Side-chain swaps in a nanobody against coagulation factor V

The target was coagulation factor V from Scleractinia, possibly just one domain of it: MVCHRPSPILLIGLLCFVLTFGEEGDNGCFEALGIQSGEFDDGEIAASSMLKNFSSTDAWCPPKVDENQYLQVDLSRKTEITKLATQGEIGSKDRHVKTYALLYSDDGKKWKQYESHGKEKIFQANNDSFTVHHNLLDKPLVTRYIRVNPRTWENAICLRLELYGCDV

The starting nanobody was: EVQLVESGGGLVQAGGSLRLSCAASGFTVSKSNMGWYRQAPGKQRVVVASILSNGNTGYANSVKGRFTISRDNAKNTVYLQMNSLKPEDTAVYYCARLRKFSLDRVDSWGQGTQVTVSS

Here is the predicted structure of the unmutated complex.
């Protein structure tokens, strides 16, 4: 008996087959990686600039507002990334990122642009500060470091971020 | 054991008001991100309001200006004040605790309370 790749639904049904059943959403590489830690000393999160009280606001809102800002995540090891979710700053100021680009690196020093069809991919993101927006990557990205680089925004750059993926 | 118990739903005429309560146990509301969701008949469950652990609040556009989410940390309770109710607000309303380290995944749901707005 070998139970490979069971889904939560199939496990409830006690289906112990060698067969792999493709179920949408639950059998893929789409686990939230947990980057909203709230810890200052995490070391997993870095930014081009940030306010002193970053963790207390739950949103990254750099004091500099231009196309050079980034929020960087160190996943600690090569990880397959399949989806991002973004949100603005919850509150009354309606501050959110409207589009962003991604950069990635295996060593934290040499950075590549995430591309689609041979061109830099610009992701459409949020239209308000409340609604969570999901972006599925055209091709999964296997990397250790990822940077989200806002390109357009409403009122200011403010971003809450979640990455989805799995270990490789 | 985490529990969320909603109360305050019912039948109300359009233009009226209701206040929903969500009594929480097994965790501290002020240290969690909490939300109110609703599910109209035949529709998906959608978020209408959120309150973050830092106290910031957010609202879906369909309820902004009419609904207010709040909490009483001493009572470990979350509220949704619903004013200027419309028939379109008819739904089952659910209190939710959002999953730690996620923007939009719910860790725990209440059982729901029916709100019916008659025209």
């Amino acid at each position: 008996m070998v139970c490979h790749r069971p889904s939560p639904i199939l496990l409830i049904g006690l289906l112990c087959f060698v067969l792999t059943f493709g179920e949408e959403g639950d059998n893929g590489c789409f686990e939230a990686l947990g980057i909203q830690s709230g810890e200052f000393d995490d070391g997993e999160i870095a930014a081009s600039s940030m306010l002193k009280n970053f963790s207390s606001t739950d949103a990254w809102c750099p004091p500099k507002v231009d196309e050079n800002q980034y929020l960087q995540v160190d996943l600690s090891r090569k990880t397959e990334i399949t989806k991002l979710a973004t949100q603005g700053e919850i509150g009354s100021k309606d501050r959110h990122v409207k589009t962003y680009a991604l950069l990635y690196s295996d060593d934290g020093k040499k950075w590549k642009q995430y591309e689609s069809h041979g061109k830099e991919k610009i992701f459409q993101a949020n239209n308000d500060s409340f609604t969570v927006h999901h972006n599925l990557l055209d091709k999964p990205l296997v990397t250790r470091y990822i940077r989200v680089n806002p390109r357009t925004w409403e009122n200011a750059i403010c971003l809450r971020l979640e990455l989805y993926g799995c270990d490789v | 054991e985490v529990q969320l118990v909603e109360s305050g739903g019912g039948l109300v005429q359009a233009g009226g008001s209701l206040r929903l309560s969500c009594a929480a146990s097994g965790f501290t509301v002020s240290k969690s991100n909490m939300g109110w969701y609703r599910q109209a008949p035949g529709k998906q469950r959608v978020v209408v309001a959120s309150i973050l652990s830092n106290g910031n609040t957010g609202y879906a556009n369909s309820v902004k200006g009419r609904f207010t989410i709040s909490r009483d940390n001493a009572k470990n309770t979350v509220y949704l004040q619903m004013n200027s109710l419309k028939p379109e607000d008819t739904a089952v309303y659910y209190c939710a605790r959002l999953r730690k380290f996620s923007l939009d995944r719910v860790d725990s749901w209440g059982q729901g309370t029916q709100v019916t707005v008659s025209s």

Residues are numbered sequentially along each chain, not by an antibody scheme. The site combined target strands, including Ala85, Thr86, His134 and Arg160 to Glu162, with neighbouring loops. The binder's CDR3 lay against the strands, its CDR2 met target Ile90 and Gly91, and its Val47 and Ser50 rested on target Phe130. All structures and binding changes here are computational predictions, not observations.

The first variant combined S50F and N54L in CDR2. Binder Ser50 lay against target Phe130, while binder Asn54 only grazed target Ser56, Thr57 and Asp58. Predicted binding went sharply downward from the start. No reliable pose emerged. Phenylalanine may have been too bulky beside target Phe130, but neither swap was tested alone.

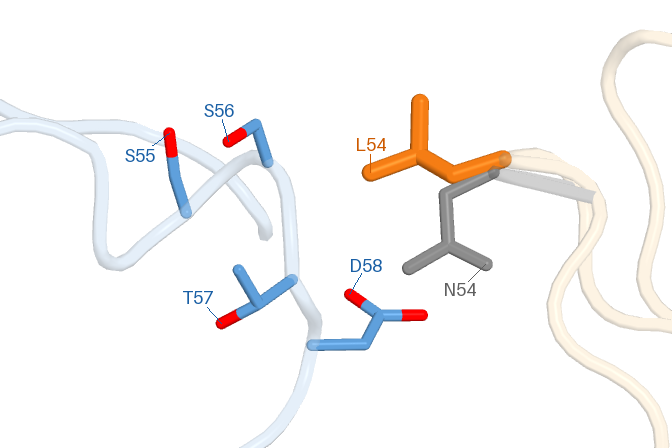
N54L is overlaid on the earlier pose near target Ser55 to Asp58, with the old side chain gray, the new one orange and target residues blue. Throughout, dashed lines are the polar contacts of just the one model drawn; the text goes by what most predictions agree on, which may be fewer bonds.

Next came S53P and N56G, also in CDR2. Binder Ser53 had no steady contact, whereas binder Asn56 leaned on target Ile90 and hydrogen-bonded to its backbone. Versus the starting design, the pair was predicted to bind far worse. Its placement was uncertain. Glycine cannot supply that side-chain bond, and either swap could have altered the loop's shape.

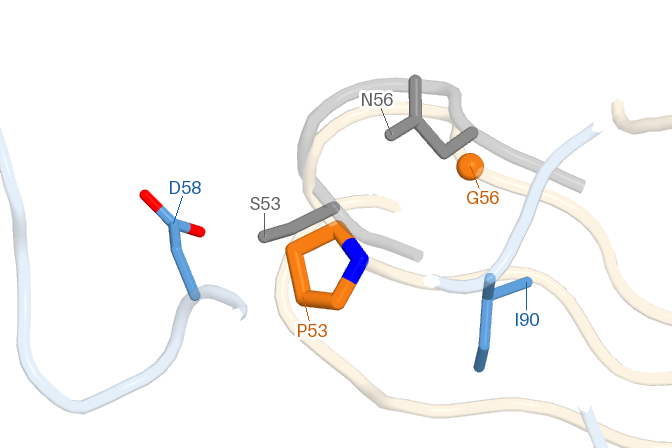
N56G and S53P are shown with target Asp58 and Ile90.

Y59E in CDR2 was tried with L103Y and D104M in CDR3. Binder Tyr59 brushed target Phe130. Binder Leu103 nestled among target Gln36, Ala85, Thr86, Val132 and Arg160 to Glu162, and binder Asp104 touched target Val132 and hydrogen-bonded to His134 and Tyr164. This variant was expected to bind far less avidly than the start. No dependable complex was obtained. Tyrosine may have overfilled leucine's space, and methionine could hardly replace aspartate's hydrogen bonds.

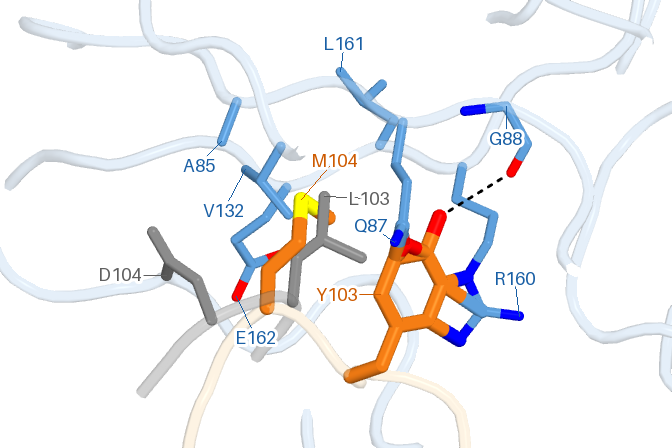
L103Y and D104M appear with target Ala85, Gln87, Val132 and Arg160 to Glu162.

F101Y added a hydroxyl to a CDR3 ring that lay on target Gly34, Gln36 and Ser37. In the prediction, it made the nanobody bind better, so this became the best design so far. Of those target partners, the tyrosine kept only Ser37. Binder Leu52 and Asn54 gained packing on target Thr57, although binder Asp104 lost its bond to target Tyr164 and binder Arg105 approached the similarly charged target Lys83. A small shift in seating may have helped, but these mixed changes don't clearly explain the gain.

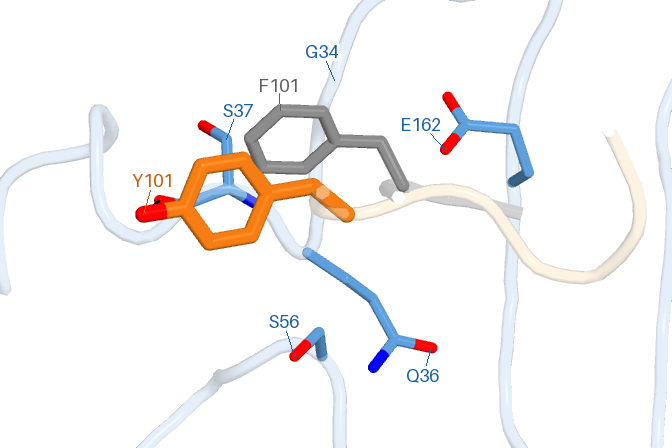
F101Y is shown with target Gly34, Gln36 and Ser37.

On that background, L52N changed a CDR2 leucine that touched target Thr57 and Ile90. The variant lost a great deal of predicted affinity. It could not be placed reliably. Asparagine is close to leucine in size but polar, which suggests that the spot beside target Ile90 favored a hydrophobic partner.

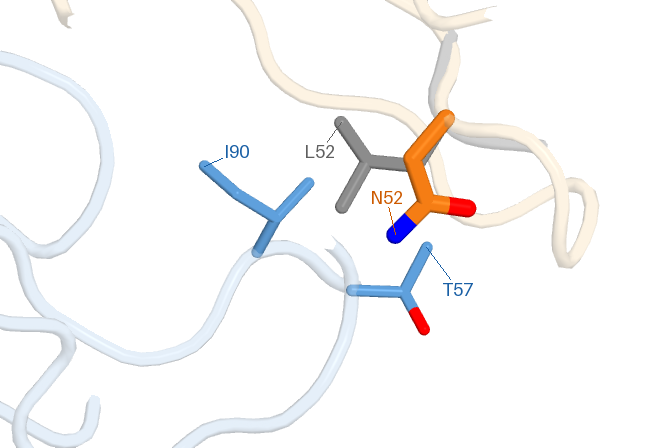
L52N is overlaid on the earlier pose beside target Thr57 and Ile90.

N33K in CDR1 was paired with L103G. Binder Asn33 skimmed target Ser56, Thr57 and Arg160, while binder Leu103 still covered the strand patch. Computed binding fell steeply. There was no trustworthy pose. Removing leucine's side chain probably left a gap, although lysine near target Arg160 could also have brought repulsion.

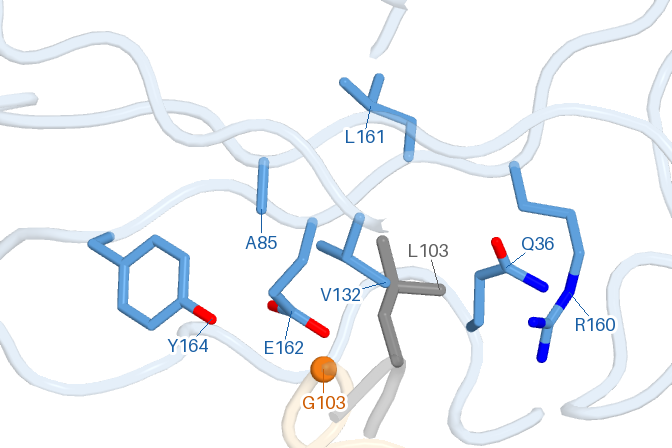
L103G is overlaid on the earlier pose among target Ala85, Val132 and Arg160 to Glu162.

L52Q, G58M and Y59F all fell in CDR2. Binder Leu52 rested on target Thr57 and Ile90, and binder Gly58 and Tyr59 lightly touched target Phe130, the glycine also grazing Ile90. Versus the best design so far, the trio was modelled as binding far worse. No clear binding mode appeared. Polarity at position 52 was again a suspect, as was crowding by methionine.

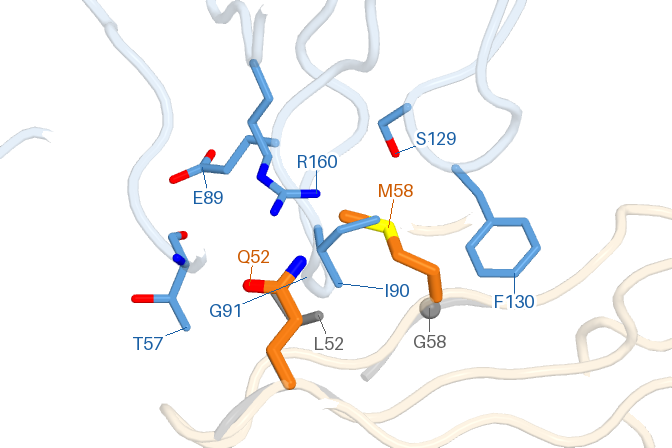
L52Q and G58M are overlaid on the earlier pose near target Thr57, Ile90 and Phe130.

Another variant joined Y59F, Y101F and D104G. Binder Tyr59 grazed target Phe130, binder Tyr101 lay on target Ser37, and binder Asp104 touched target Val132 and hydrogen-bonded to His134. It was expected to bind much less avidly than the best design so far. Both phenylalanines kept the tyrosines' contacts, but the glycine lost the hydrogen bond and scarcely reached target Val132. Binder Ala60 also lost its packing on target Phe130. That points toward D104G, though Y101F also undid an earlier gain.

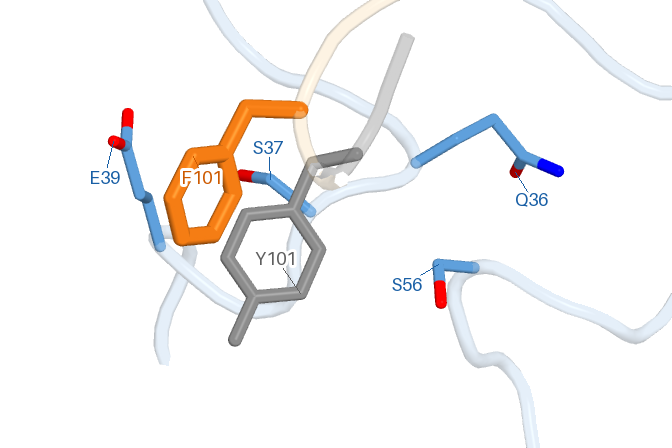
Y101F is shown with target Gln36, Ser37, Glu39 and Ser56.

Y101F was then paired with L52F, changing the binder residues that touched target Ser37 and target Thr57 and Ile90, respectively. Together they made predicted binding far worse. The pose was unresolved. A rigid ring may have fitted poorly where leucine had sat, but its effect can't be separated from the reversion at 101.

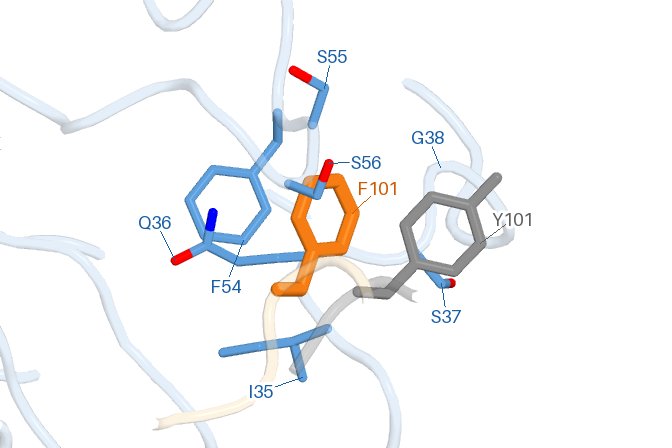
Y101F is overlaid on the earlier pose near target Ile35 to Gly38 and Phe54 to Ser56.

S102L enlarged a CDR3 serine that had no steady target contact. The variant lost much of its computed affinity. The new leucine only brushed target Gly34, Gln36, Arg160 and Glu162. Binder Leu103 picked up target Gln87, while binder Asn54 lost target Thr57. Perhaps a greasy side chain shielded those polar target groups from water without packing well enough to compensate.

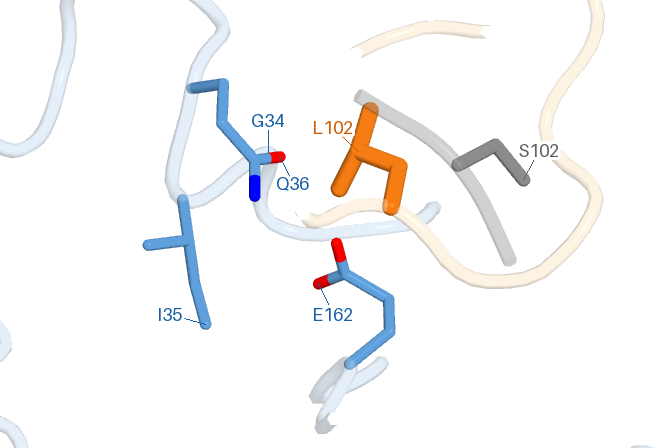
S102L appears with target Gly34, Ile35, Gln36 and Glu162.

L98Q changed another CDR3 residue without a steady partner. It was expected to bind about as well as the best design so far, and was not kept. Glutamine made no lasting contact either, which probably explains the tolerance. Binder Arg105 moved away from target Lys83 without evident benefit.

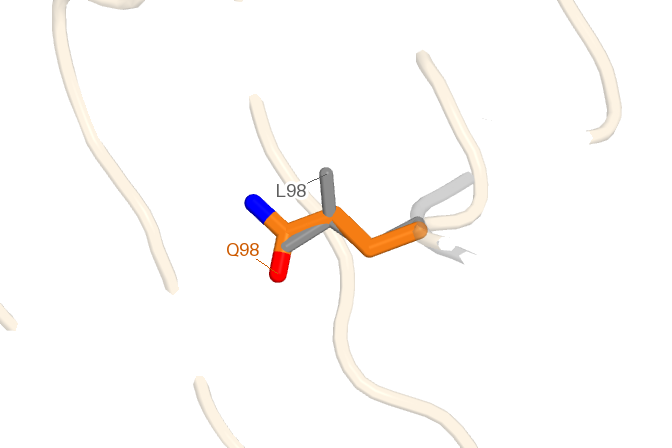
L98Q is shown with no target residue close enough to draw.

L52I and N54P altered two CDR2 residues that lay against target Thr57, with the leucine also touching target Ile90. Predicted binding dropped sharply. No convincing pose was found. Isoleucine stays hydrophobic but branches nearer the backbone, and proline restricts the backbone itself, so either might have disturbed the loop.

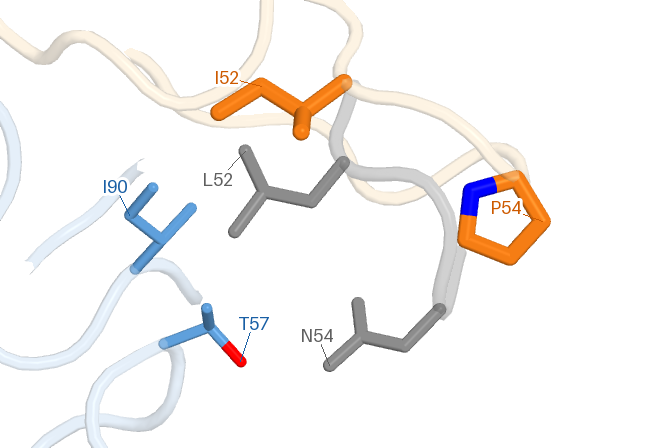
L52I and N54P are shown with target Thr57 and Ile90.

S50V, L103H and D104I came together. The old residues met target Phe130, the strand patch around target Leu161, and target Val132 and His134, respectively. Versus the best design so far, computed binding was far worse. The binder's position was uncertain. Plausibly histidine was too polar for leucine's seat, while isoleucine could not hydrogen-bond to target His134. Valine's part is unknown.

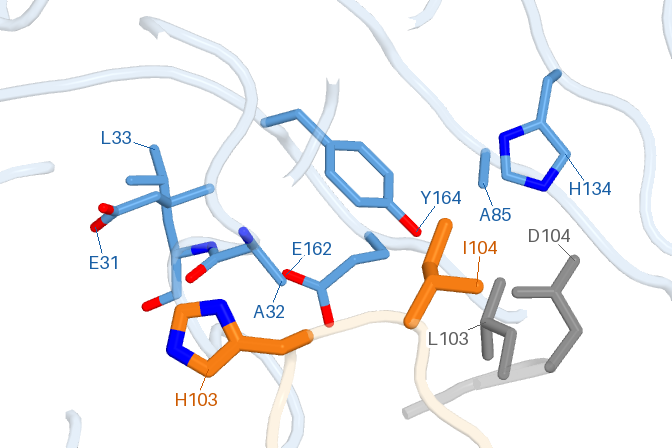
L103H and D104I are overlaid on the earlier pose near target Ala85, His134, Glu162 and Tyr164.

S53V, Y101G and D104E followed. Binder Ser53 grazed target Thr57, binder Tyr101 rested on target Ser37, and binder Asp104 engaged target Val132 and His134. This variant was expected to bind more avidly than the best design so far, and replaced it. Binder Glu104 kept aspartate's contacts, including the hydrogen bond, and added packing on target His134. The valine had no steady contact, the glycine made only glancing ones, and binder Leu52 and Asn54 came off target Thr57. Glutamate's longer reach may have helped, as might a more flexible CDR3, but no swap was isolated.

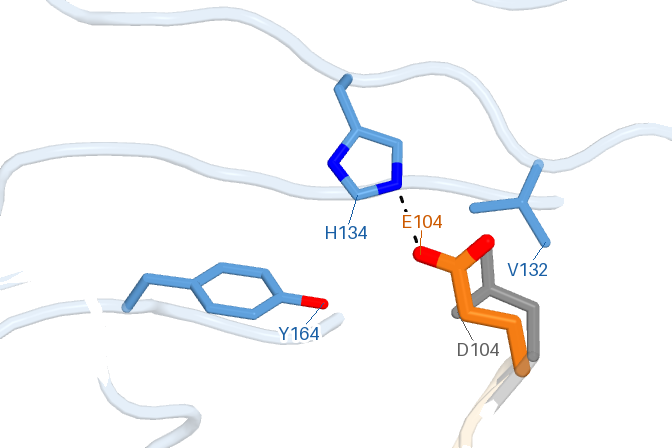
D104E is shown with target Val132, His134 and Tyr164.

From there, L98Q was retried alongside R99H. Neither old CDR3 residue touched the target steadily. The pair improved predicted binding and was carried forward. Binder His99 hydrogen-bonded to target Glu39, which also formed a salt bridge with binder Arg105. Binder Asn56 gained packing on target Gly91, and binder Leu103 on target Gln87. Since the glutamine still had no steady contact and had been neutral on an earlier background, histidine was the likelier contributor, perhaps by helping CDR3 settle beside that acid.

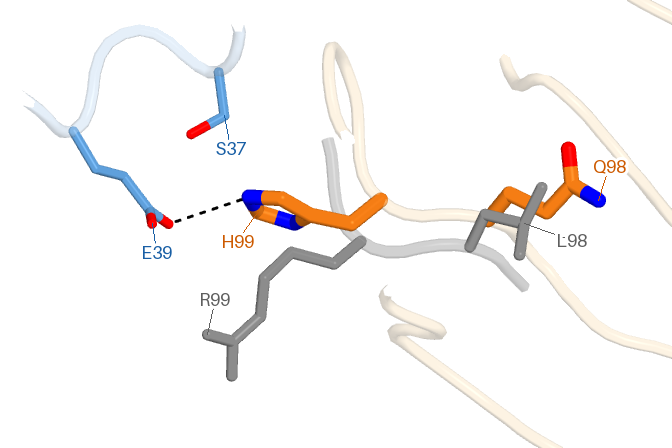
R99H and L98Q appear with target Ser37 and Glu39.

N54R, Q98L and L103I were tried on this design. Binder Asn54 and Gln98 lacked steady contacts, while binder Leu103 covered the strand patch. The variant lost predicted affinity. Binder Arg54 formed a salt bridge with target Asp58, but the isoleucine missed target Gln87 while keeping leucine's other contacts, and binder Asn56 lost its packing on target Gly91. The new charge pair apparently could not offset poorer packing or the reversion at 98.

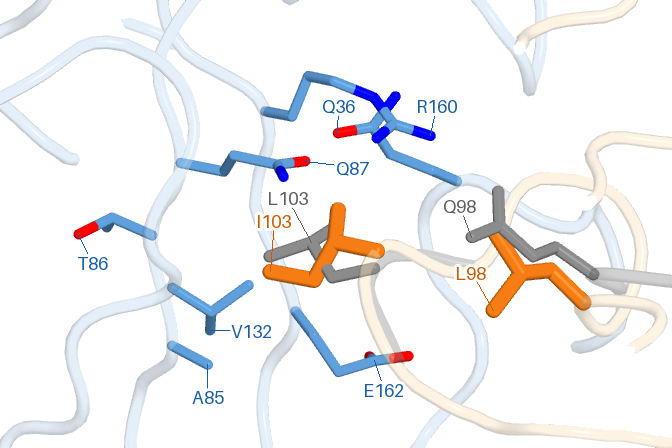
L103I and Q98L are shown with target Ala85 to Gln87, Val132, Arg160 and Glu162.

N56K and E104R introduced positive charges into CDR2 and CDR3. Binder Asn56 hydrogen-bonded to the backbone of target Ile90 and touched Gly91, while binder Glu104 touched target Val132 and hydrogen-bonded to His134 and Tyr164. Modelled binding went steeply downward. No reliable complex emerged. Arginine cannot accept hydrogen bonds as glutamate does, and lysine was probably too long to reproduce asparagine's bond.

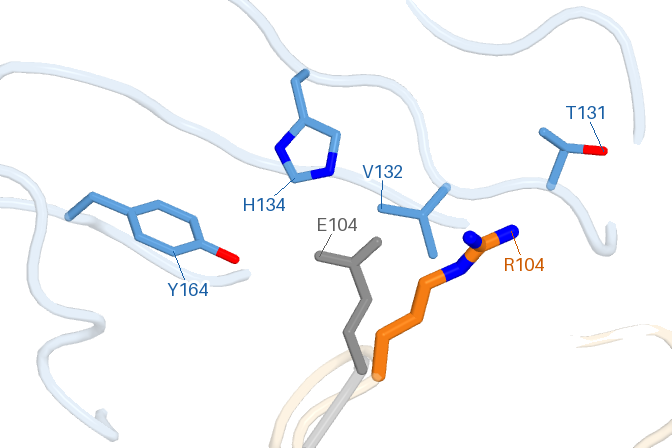
E104R is shown with target Thr131, Val132, His134 and Tyr164.

The best design overall carried S53V, L98Q, R99H, F101G and D104E, and was predicted to bind far better than the start: EVQLVESGGGLVQAGGSLRLSCAASGFTVSKSNMGWYRQAPGKQRVVVASILVNGNTGYANSVKGRFTISRDNAKNTVYLQMNSLKPEDTAVYYCARQHKGSLERVDSWGQGTQVTVSS

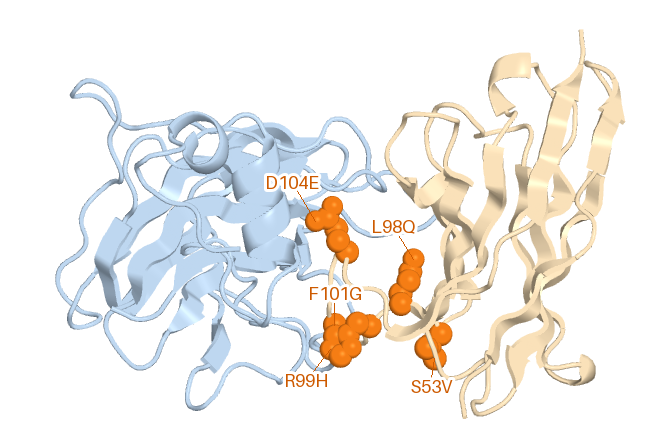
The final complex has the target in pale blue, the binder in pale orange and the side chains changed from the start as orange spheres.

In its confidently modelled interface, CDR3 held the target's strands and CDR2 held the adjoining loops. In CDR3, the predictions favored leucine at 103 against target Ala85 to Gln87, Val132 and Arg160 to Glu162, and an acid at 104 facing target His134 and Tyr164. They also favored polar partners for target Glu39, supplied by binder His99 and Arg105. Position 101 did not need a ring in this setting.

In CDR2, they favored a small serine at 50 beside target Phe130, a hydrophobic leucine at 52 on target Ile90, and asparagine at 56 bonding to that residue's backbone. Binder Thr57 added a backbone bond to target Gly91, and the backbone of binder Ser102 bonded to target Arg160.

The clearest things to avoid, from single swaps, were polar asparagine at binder position 52 and bulky leucine at 102. Replacing binder Ser50, Asn56 or Leu103, or removing the acid at 104, always accompanied weaker predicted binding, though only ever in combination with other swaps.